# Redesigning a nanobody against a Desulfosarcina HPr protein

The starting design was a nanobody (VHH) modelled against an HPr family phosphocarrier protein from Desulfosarcina.

Target: MSTRTITLQIVNALGLHARPAAQLAQLAGRAKGGVWIARGAEKINAGSLLDILTLGCMQGETITLSADDTADLDILEQMAGLVRSGFGEP

Starting design: QVQLQESGGGLVQAGGSLRLSCAASGRGFILPMMGWFRQAPGKEREFVATVVVASSDPVYADFVKGRFTLSRDNAKNMVYLQMNSLKPEDTAVYYCGALWRSISGGPDDRFFYWGQGTQVTVSS

Modelled complex:
Amino acid sequence: MSTRTITLQIVNALGLHARPAAQLAQLAGRAKGGVWIARGAEKINAGSLLDILTLGCMQGETITLSADDTADLDILEQMAGLVRSGFGEP
Amino acid sequence: QVQLQESGGGLVQAGGSLRLSCAASGRGFILPMMGWFRQAPGKEREFVATVVVASSDPVYADFVKGRFTLSRDNAKNMVYLQMNSLKPEDTAVYYCGALWRSISGGPDDRFFYWGQGTQVTVSS
């Protein structure tokens, strides 16, 4: 079974500011195909640091990670790991 | 409505310094993040430095390497970028960016705002 989407809650106090956004964009940049972050109806390219910042995700908000190519499922899981850990921030 | 005004750009020789300023104006919003971004010709806009309202410590892009210092005056809704040891590759339009959230805020009451940009040109 291919898992192409993962839904997560932002847990760190500062949300997806520049440092977490850079970590996600770096991982997504290694992907073979498209990797995406969605908040509600808004979906952006996870490989774009600027797009992640403009999404403006804050603590407590729910995001959905997705990948177009099944070859990128390991990248998706690594991104999910960062989100679950709060990017190492309180 | 919120407006961002940049100032302080210009022409400077390599090794020189510039100080950029960004003033935010508007009412009824919380300003959780402000920062500086830049765009060189033919390249995508990239972040330079940001600070969030809950943290006193700015976050810098790796290329800064201690040459730039971001400071913030929360009472005036101002951010500053002190740029030292400037290099020709720092030549770009520098944009102030800010994430604003409504004080009464539901989740969709947020906006990301850009200034019009200020040109920084570093000659060799």

Numbering is sequential along each chain, not an antibody scheme. The binder's framework residues Phe37, Arg45, Phe47 and Trp114 covered a nonpolar helical patch formed by target Ala18, Leu49, Leu50 and Leu53. Among its binding loops, CDR1 touched target Met58, CDR2 lay along the stretch from Leu14 to Arg19, and CDR3 reached Gly56 and the charged Arg39 and Glu61.

All structures and shifts in binding were computed, and none was checked by experiment. Each step modified the best design so far, called the incumbent.

## Step 1: threonine 50 to asparagine, leucine 99 to methionine

Binder Thr50 touched target Ala18, and Leu99 touched target Gly56. The pair ranked lower. No reliable pose emerged, leaving the cause unclear.

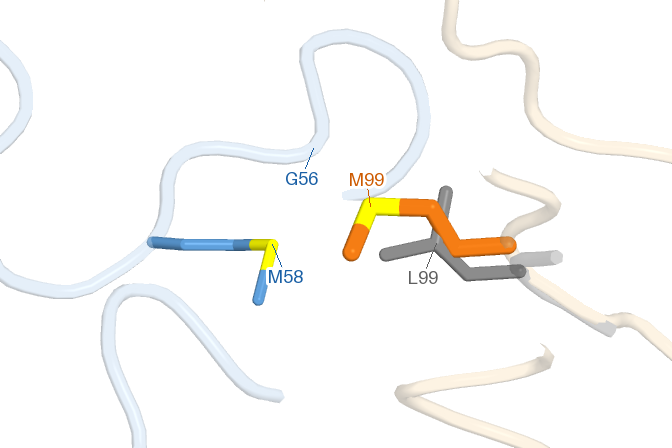
Leucine 99 to methionine, old side chain gray and new orange, with target Gly56 and Met58 in blue. The close-ups each come from a single predicted structure, whose polar contacts are dashed; a bond that most other predictions lack is treated as absent in the text.

## Step 2: threonine 50 to isoleucine

Here Thr50, against target Ala18, changed alone. This was predicted to be deleterious. The pose was uncertain, but threonine's smaller size or its hydroxyl may have mattered.

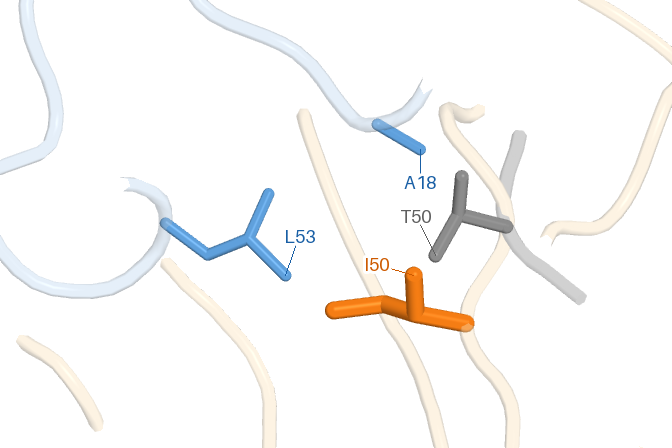
Threonine 50 to isoleucine, with target Ala18 and Leu53.

## Step 3: arginine 101 to tyrosine, phenylalanine 112 to tyrosine

Binder Arg101 rested on target Met58, and Phe112 on target Leu53 and Thr54. The variant ranked worse, with no dependable structure to explain why.

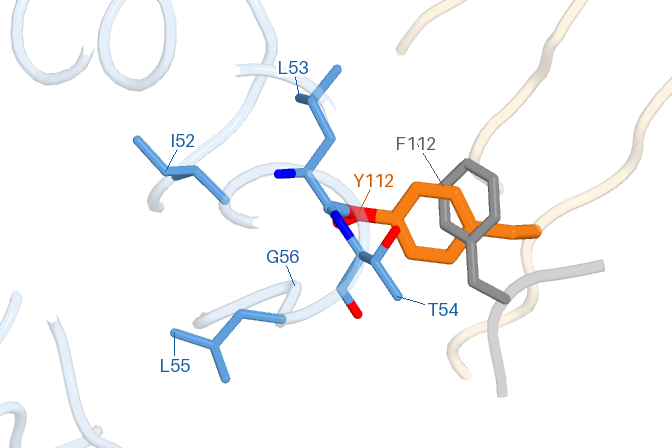
Phenylalanine 112 to tyrosine, with target Leu53 and Thr54.

## Step 4: proline 32 to tryptophan

Pro32 in CDR1 lay against target Met58. The change was computed to be favorable and entered the incumbent. Trp32 kept the same partner, and its broad ring probably covered the flexible, nonpolar methionine more fully.

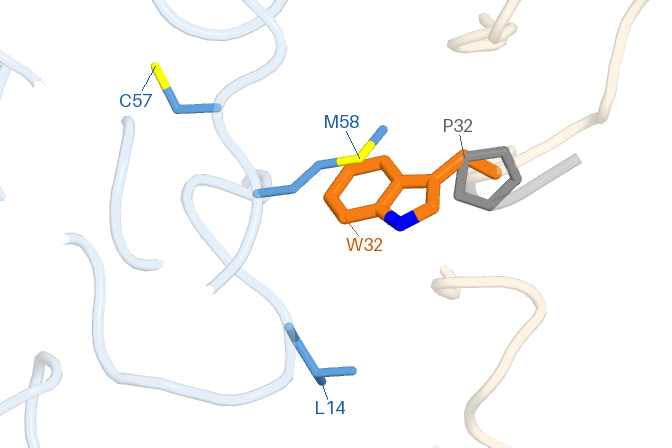
Proline 32 to tryptophan, with target Leu14, Cys57 and Met58.

## Step 5: valine 59 to serine, proline 107 to histidine

Binder Val59 touched target His17 and Arg19, while Pro107 in CDR3 had no lasting partner. The pair ranked higher, and both changes were kept. Ser59 retained only Arg19 and His107 made no stable contact, so the contacts did not explain the gain.

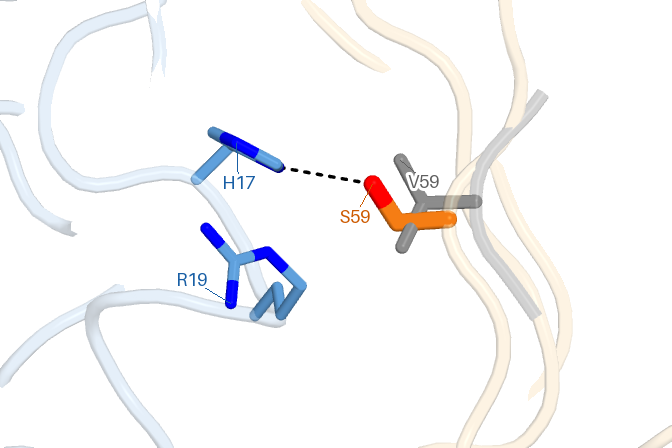
Valine 59 to serine, with target His17 and Arg19.

## Step 6: arginine 110 to glutamine

Binder Arg110 lay against target Gly56, Met58 and the like-charged Arg39, hydrogen-bonding to the Gly56 backbone and forming a salt bridge with Glu61. Glutamine was computed to be unfavorable. Only the backbone bond survived, suggesting that the lost packing and Glu61 link mattered in this background.

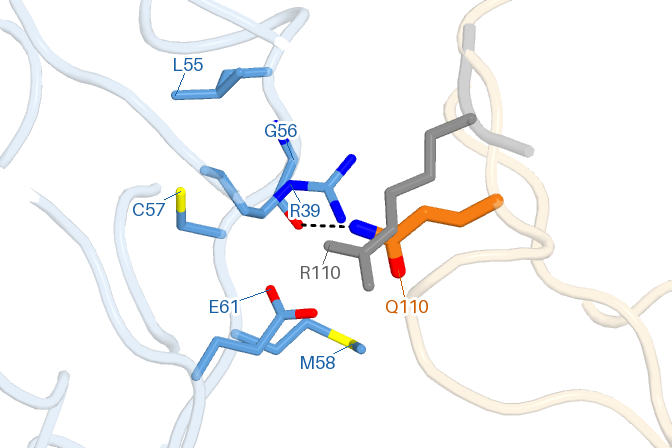
Arginine 110 to glutamine, with target Arg39, Gly56 and Glu61.

## Step 7: valine 52 to arginine, arginine 101 to glutamine

Binder Val52 sat against target Leu14 and His17, and Arg101 against target Met58. This design ranked far lower and could not be placed reliably. A long, charged side chain may have fitted poorly at valine's site, though neither change was isolated.

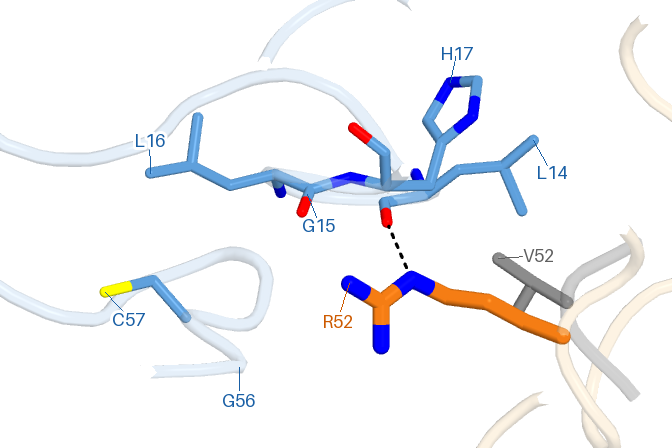
Valine 52 to arginine, with target Leu14 and His17.

## Step 8: threonine 50 to lysine, phenylalanine 112 to arginine

Binder Thr50 met target Ala18, and Phe112 met target Leu53 and Thr54. The changes were predicted to be strongly deleterious. No trustworthy pose resulted; burying charges against largely nonpolar surface was one plausible cost.

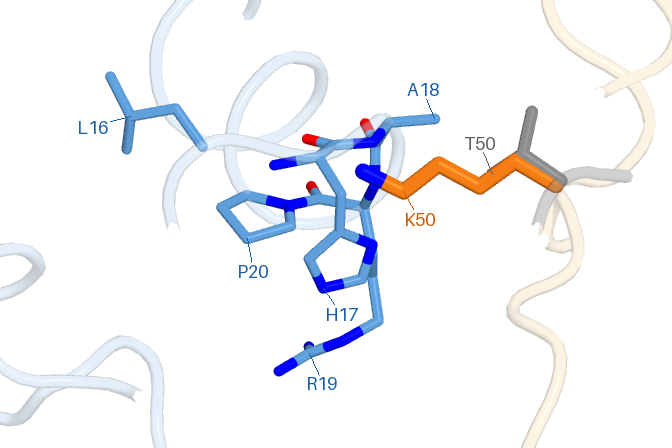
Threonine 50 to lysine, overlaid on the incumbent's pose, with target His17, Ala18 and Arg19.

## Step 9: aspartate 108 to glycine

Binder Asp108, originally salt-bridged to target Arg39, now sat near the like-charged target Glu61. Its replacement was predicted to be neutral, so the incumbent stood. Gly108 had no consistent partner, Trp32 lost target Met58, and Arg110 stopped packing against target Arg39. Those losses may have offset the relief of repulsion.

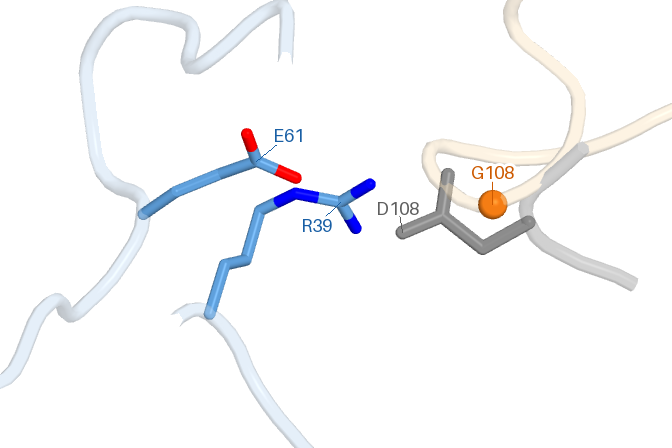
Aspartate 108 to glycine, with target Arg39 and Glu61.

## Step 10: methionine 33 to leucine, serine 59 to valine

Binder Met33 touched target His17, and Ser59 touched target Arg19. The pair ranked better and became the incumbent. Leu33 kept His17, while the restored Val59 reached both Ala18 and Arg19 of the target.

Elsewhere, binder Phe47 gained target Leu49, while Thr50, Arg110 and Phe112 lost packing with target Ala18, Gly56 and Leu53, respectively. A closer nonpolar fit may have helped, but neither change could be credited alone.

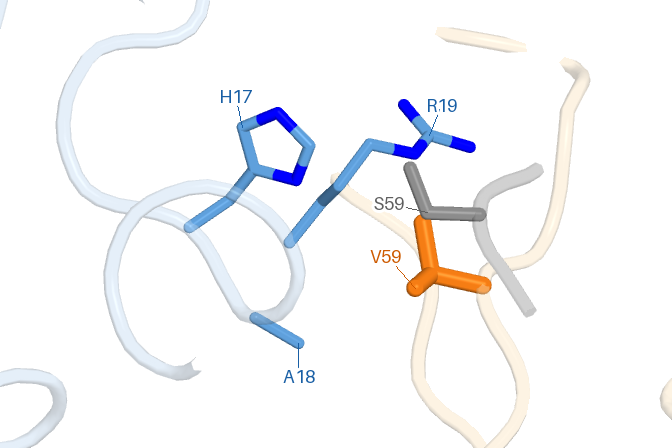
Serine 59 to valine, with target His17, Ala18 and Arg19.

## Step 11: leucine 99 to lysine, phenylalanine 112 to asparagine

Binder Leu99 grazed target Leu53, Thr54 and Gly56, and Phe112 rested on Thr54. The variant ranked about level and was not adopted.

In a shifted pose, Lys99 packed against target Thr54, hydrogen-bonded to its backbone and formed a salt bridge with target Glu42, but approached the positive Arg39. Asn112 had no stable partner, Trp32 traded contacts, and binder Leu33 and Phe37 lost target His17 and Leu53, respectively. Gains and losses apparently cancelled.

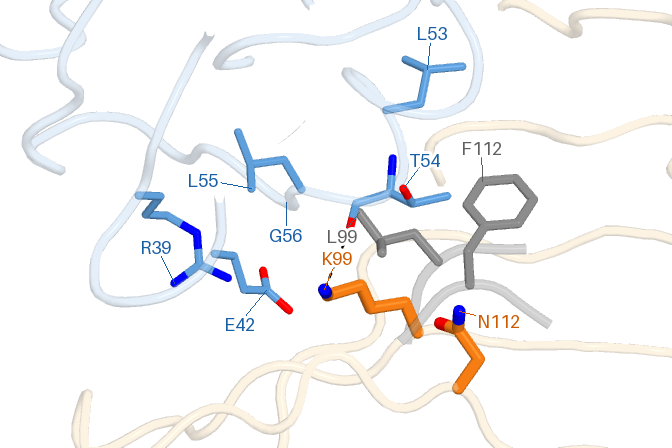
Leucine 99 to lysine and phenylalanine 112 to asparagine, with target Arg39, Glu42 and Thr54.

## Step 12: aspartate 108 to glycine, arginine 110 to glutamine

Binder Asp108 remained near target Glu61, while Arg110 engaged target Arg39, Gly56, Met58 and Glu61. Together the changes were predicted to be beneficial and were carried forward, although neither had helped singly in an earlier incumbent.

Gln110 packed against target Gly56 and Met58 and hydrogen-bonded to Glu61 and the Gly56 backbone. Gly108 only brushed the target. Binder Leu99, His107 and Trp114 gained target Met58, Glu61 and Leu50, respectively, while Trp32 lost target Leu14. Removing both charges probably eased repulsion while preserving a polar link to Glu61.

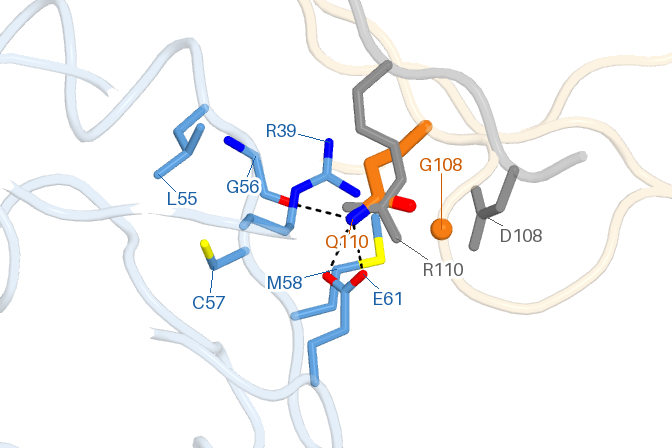
Aspartate 108 to glycine and arginine 110 to glutamine, with target Arg39, Gly56, Met58 and Glu61.

## Step 13: arginine 101 to leucine, phenylalanine 112 to tyrosine

Binder Arg101 contacted target Met58, and Phe112 contacted target Thr54. The result ranked far worse, without a credible pose. As in step 3, these positions' effects could not be separated.

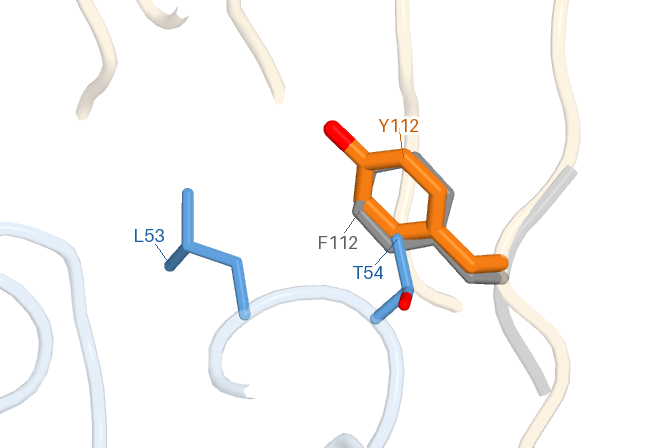
Phenylalanine 112 to tyrosine, overlaid on the incumbent's pose, with target Leu53 and Thr54.

## Step 14: leucine 33 to phenylalanine, glutamine 110 to phenylalanine

Binder Leu33 touched target His17, and Gln110 bonded to target Gly56 and Glu61. The pair was computed to be highly unfavorable. The pose was unresolved, but a phenyl ring cannot supply glutamine's hydrogen bonds, which may have contributed.

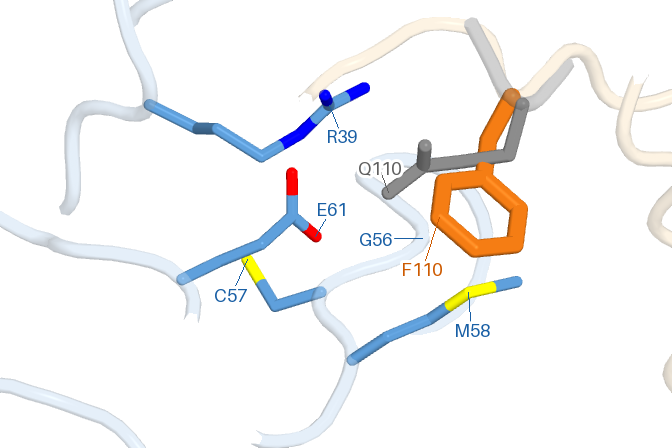
Glutamine 110 to phenylalanine, overlaid on the incumbent's pose, with target Gly56 and Glu61.

## Step 15: serine 55 to proline, phenylalanine 112 to methionine

Binder Ser55 lay against target Leu14, and Phe112 against target Thr54. The design ranked much lower, and its placement was uncertain. Either a constrained CDR2 backbone or the missing aromatic ring could have been responsible.

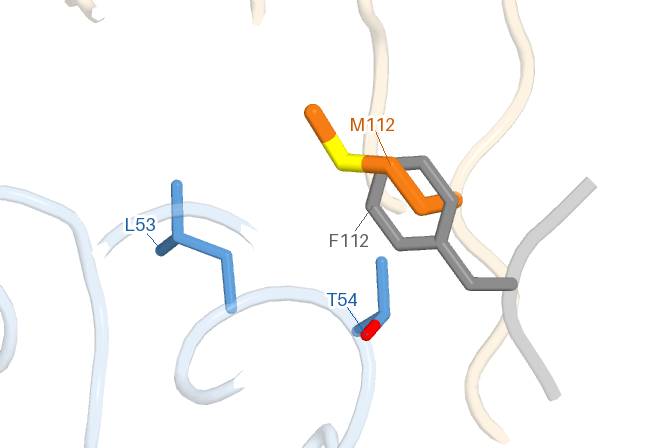
Phenylalanine 112 to methionine, with target Leu53 and Thr54.

## Step 16: serine 55 to glycine, glutamine 110 to arginine

Binder Ser55 touched target Leu14, and Gln110 engaged target Gly56, Met58 and Glu61. The combination was predicted to be deleterious. Gly55 scarcely reached Leu14, and binder Leu99 lost Met58. Arg110 kept the backbone bond and regained the Glu61 salt bridge, but pressed against target Arg39. Renewed repulsion and thinner packing were both plausible causes.

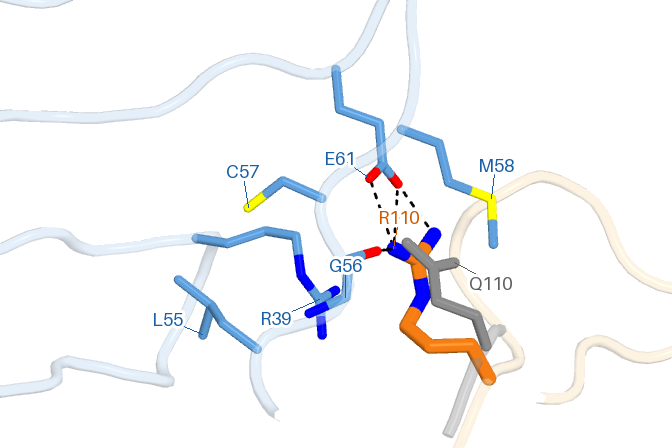
Glutamine 110 to arginine, with target Arg39, Gly56 and Glu61.

## Step 17: leucine 33 to valine, phenylalanine 112 to leucine

Binder Leu33 met target His17, and Phe112 met target Thr54. Shrinking both ranked far worse. No reliable pose was found, though the smaller side chains may have left gaps.

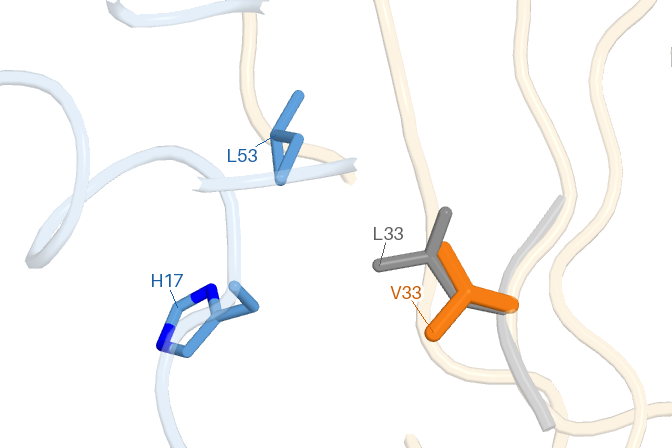
Leucine 33 to valine, overlaid on the incumbent's pose, with target His17 and Leu53.

## Step 18: leucine 33 to aspartate, leucine 99 to tyrosine

Binder Leu33 rested on target His17, and Leu99 on target Gly56 and Met58. The changes were computed to be unfavorable. The binder adopted a different pose, with Asp33 against target Ala18 and Tyr99 against target Ala18 and Leu53. Placing a carboxylate on nonpolar surface may have been costly.

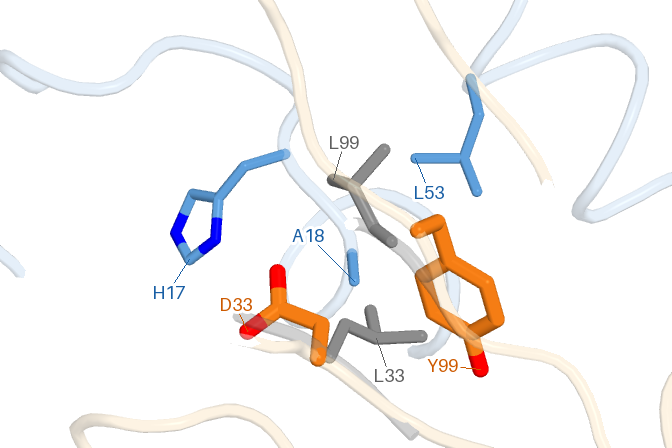
Leucine 33 to aspartate and leucine 99 to tyrosine, with the incumbent overlaid on the new pose, beside target His17, Ala18 and Leu53.

## The final design

The best design came from step 12: QVQLQESGGGLVQAGGSLRLSCAASGRGFILWLMGWFRQAPGKEREFVATVVVASSDPVYADFVKGRFTLSRDNAKNMVYLQMNSLKPEDTAVYYCGALWRSISGGHGDQFFYWGQGTQVTVSS

It differed from the start by Trp32, Leu33, His107, Gly108 and Gln110. It ranked far higher than the starting design, and its interface was predicted with moderate confidence.

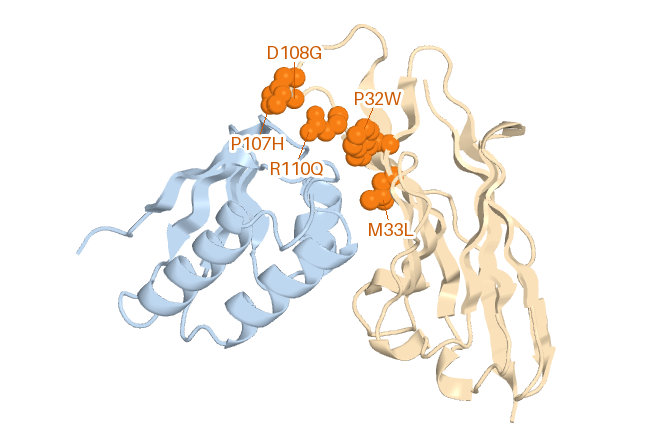
The final complex, target pale blue and binder pale orange, with changed side chains as orange spheres.

## What the predictions favored

The predictions favored nonpolar coverage of target Met58 by binder Trp32 and Leu99, alongside Arg101. Medium-sized aliphatic side chains at binder positions 33, 52 and 59, assisted by Ser55, covered target Leu14, His17, Ala18 and Arg19. The framework's Phe37, Arg45, Phe47 and Trp114 covered the helical leucines but were never varied.

Near target Arg39 and Glu61, the preferred arrangement was neutral, hydrogen-bonding Gln110 together with Gly108. Similar charged patches may reward changing neighbouring residues together.

The predictions argued against isoleucine in place of binder Thr50. Less certainly, because the changes came in pairs, they disfavored charges at binder positions 33, 50 and 52, phenylalanine at 110, and replacing Ser55 or Arg101. No variant lacking Phe112 ranked higher than its incumbent.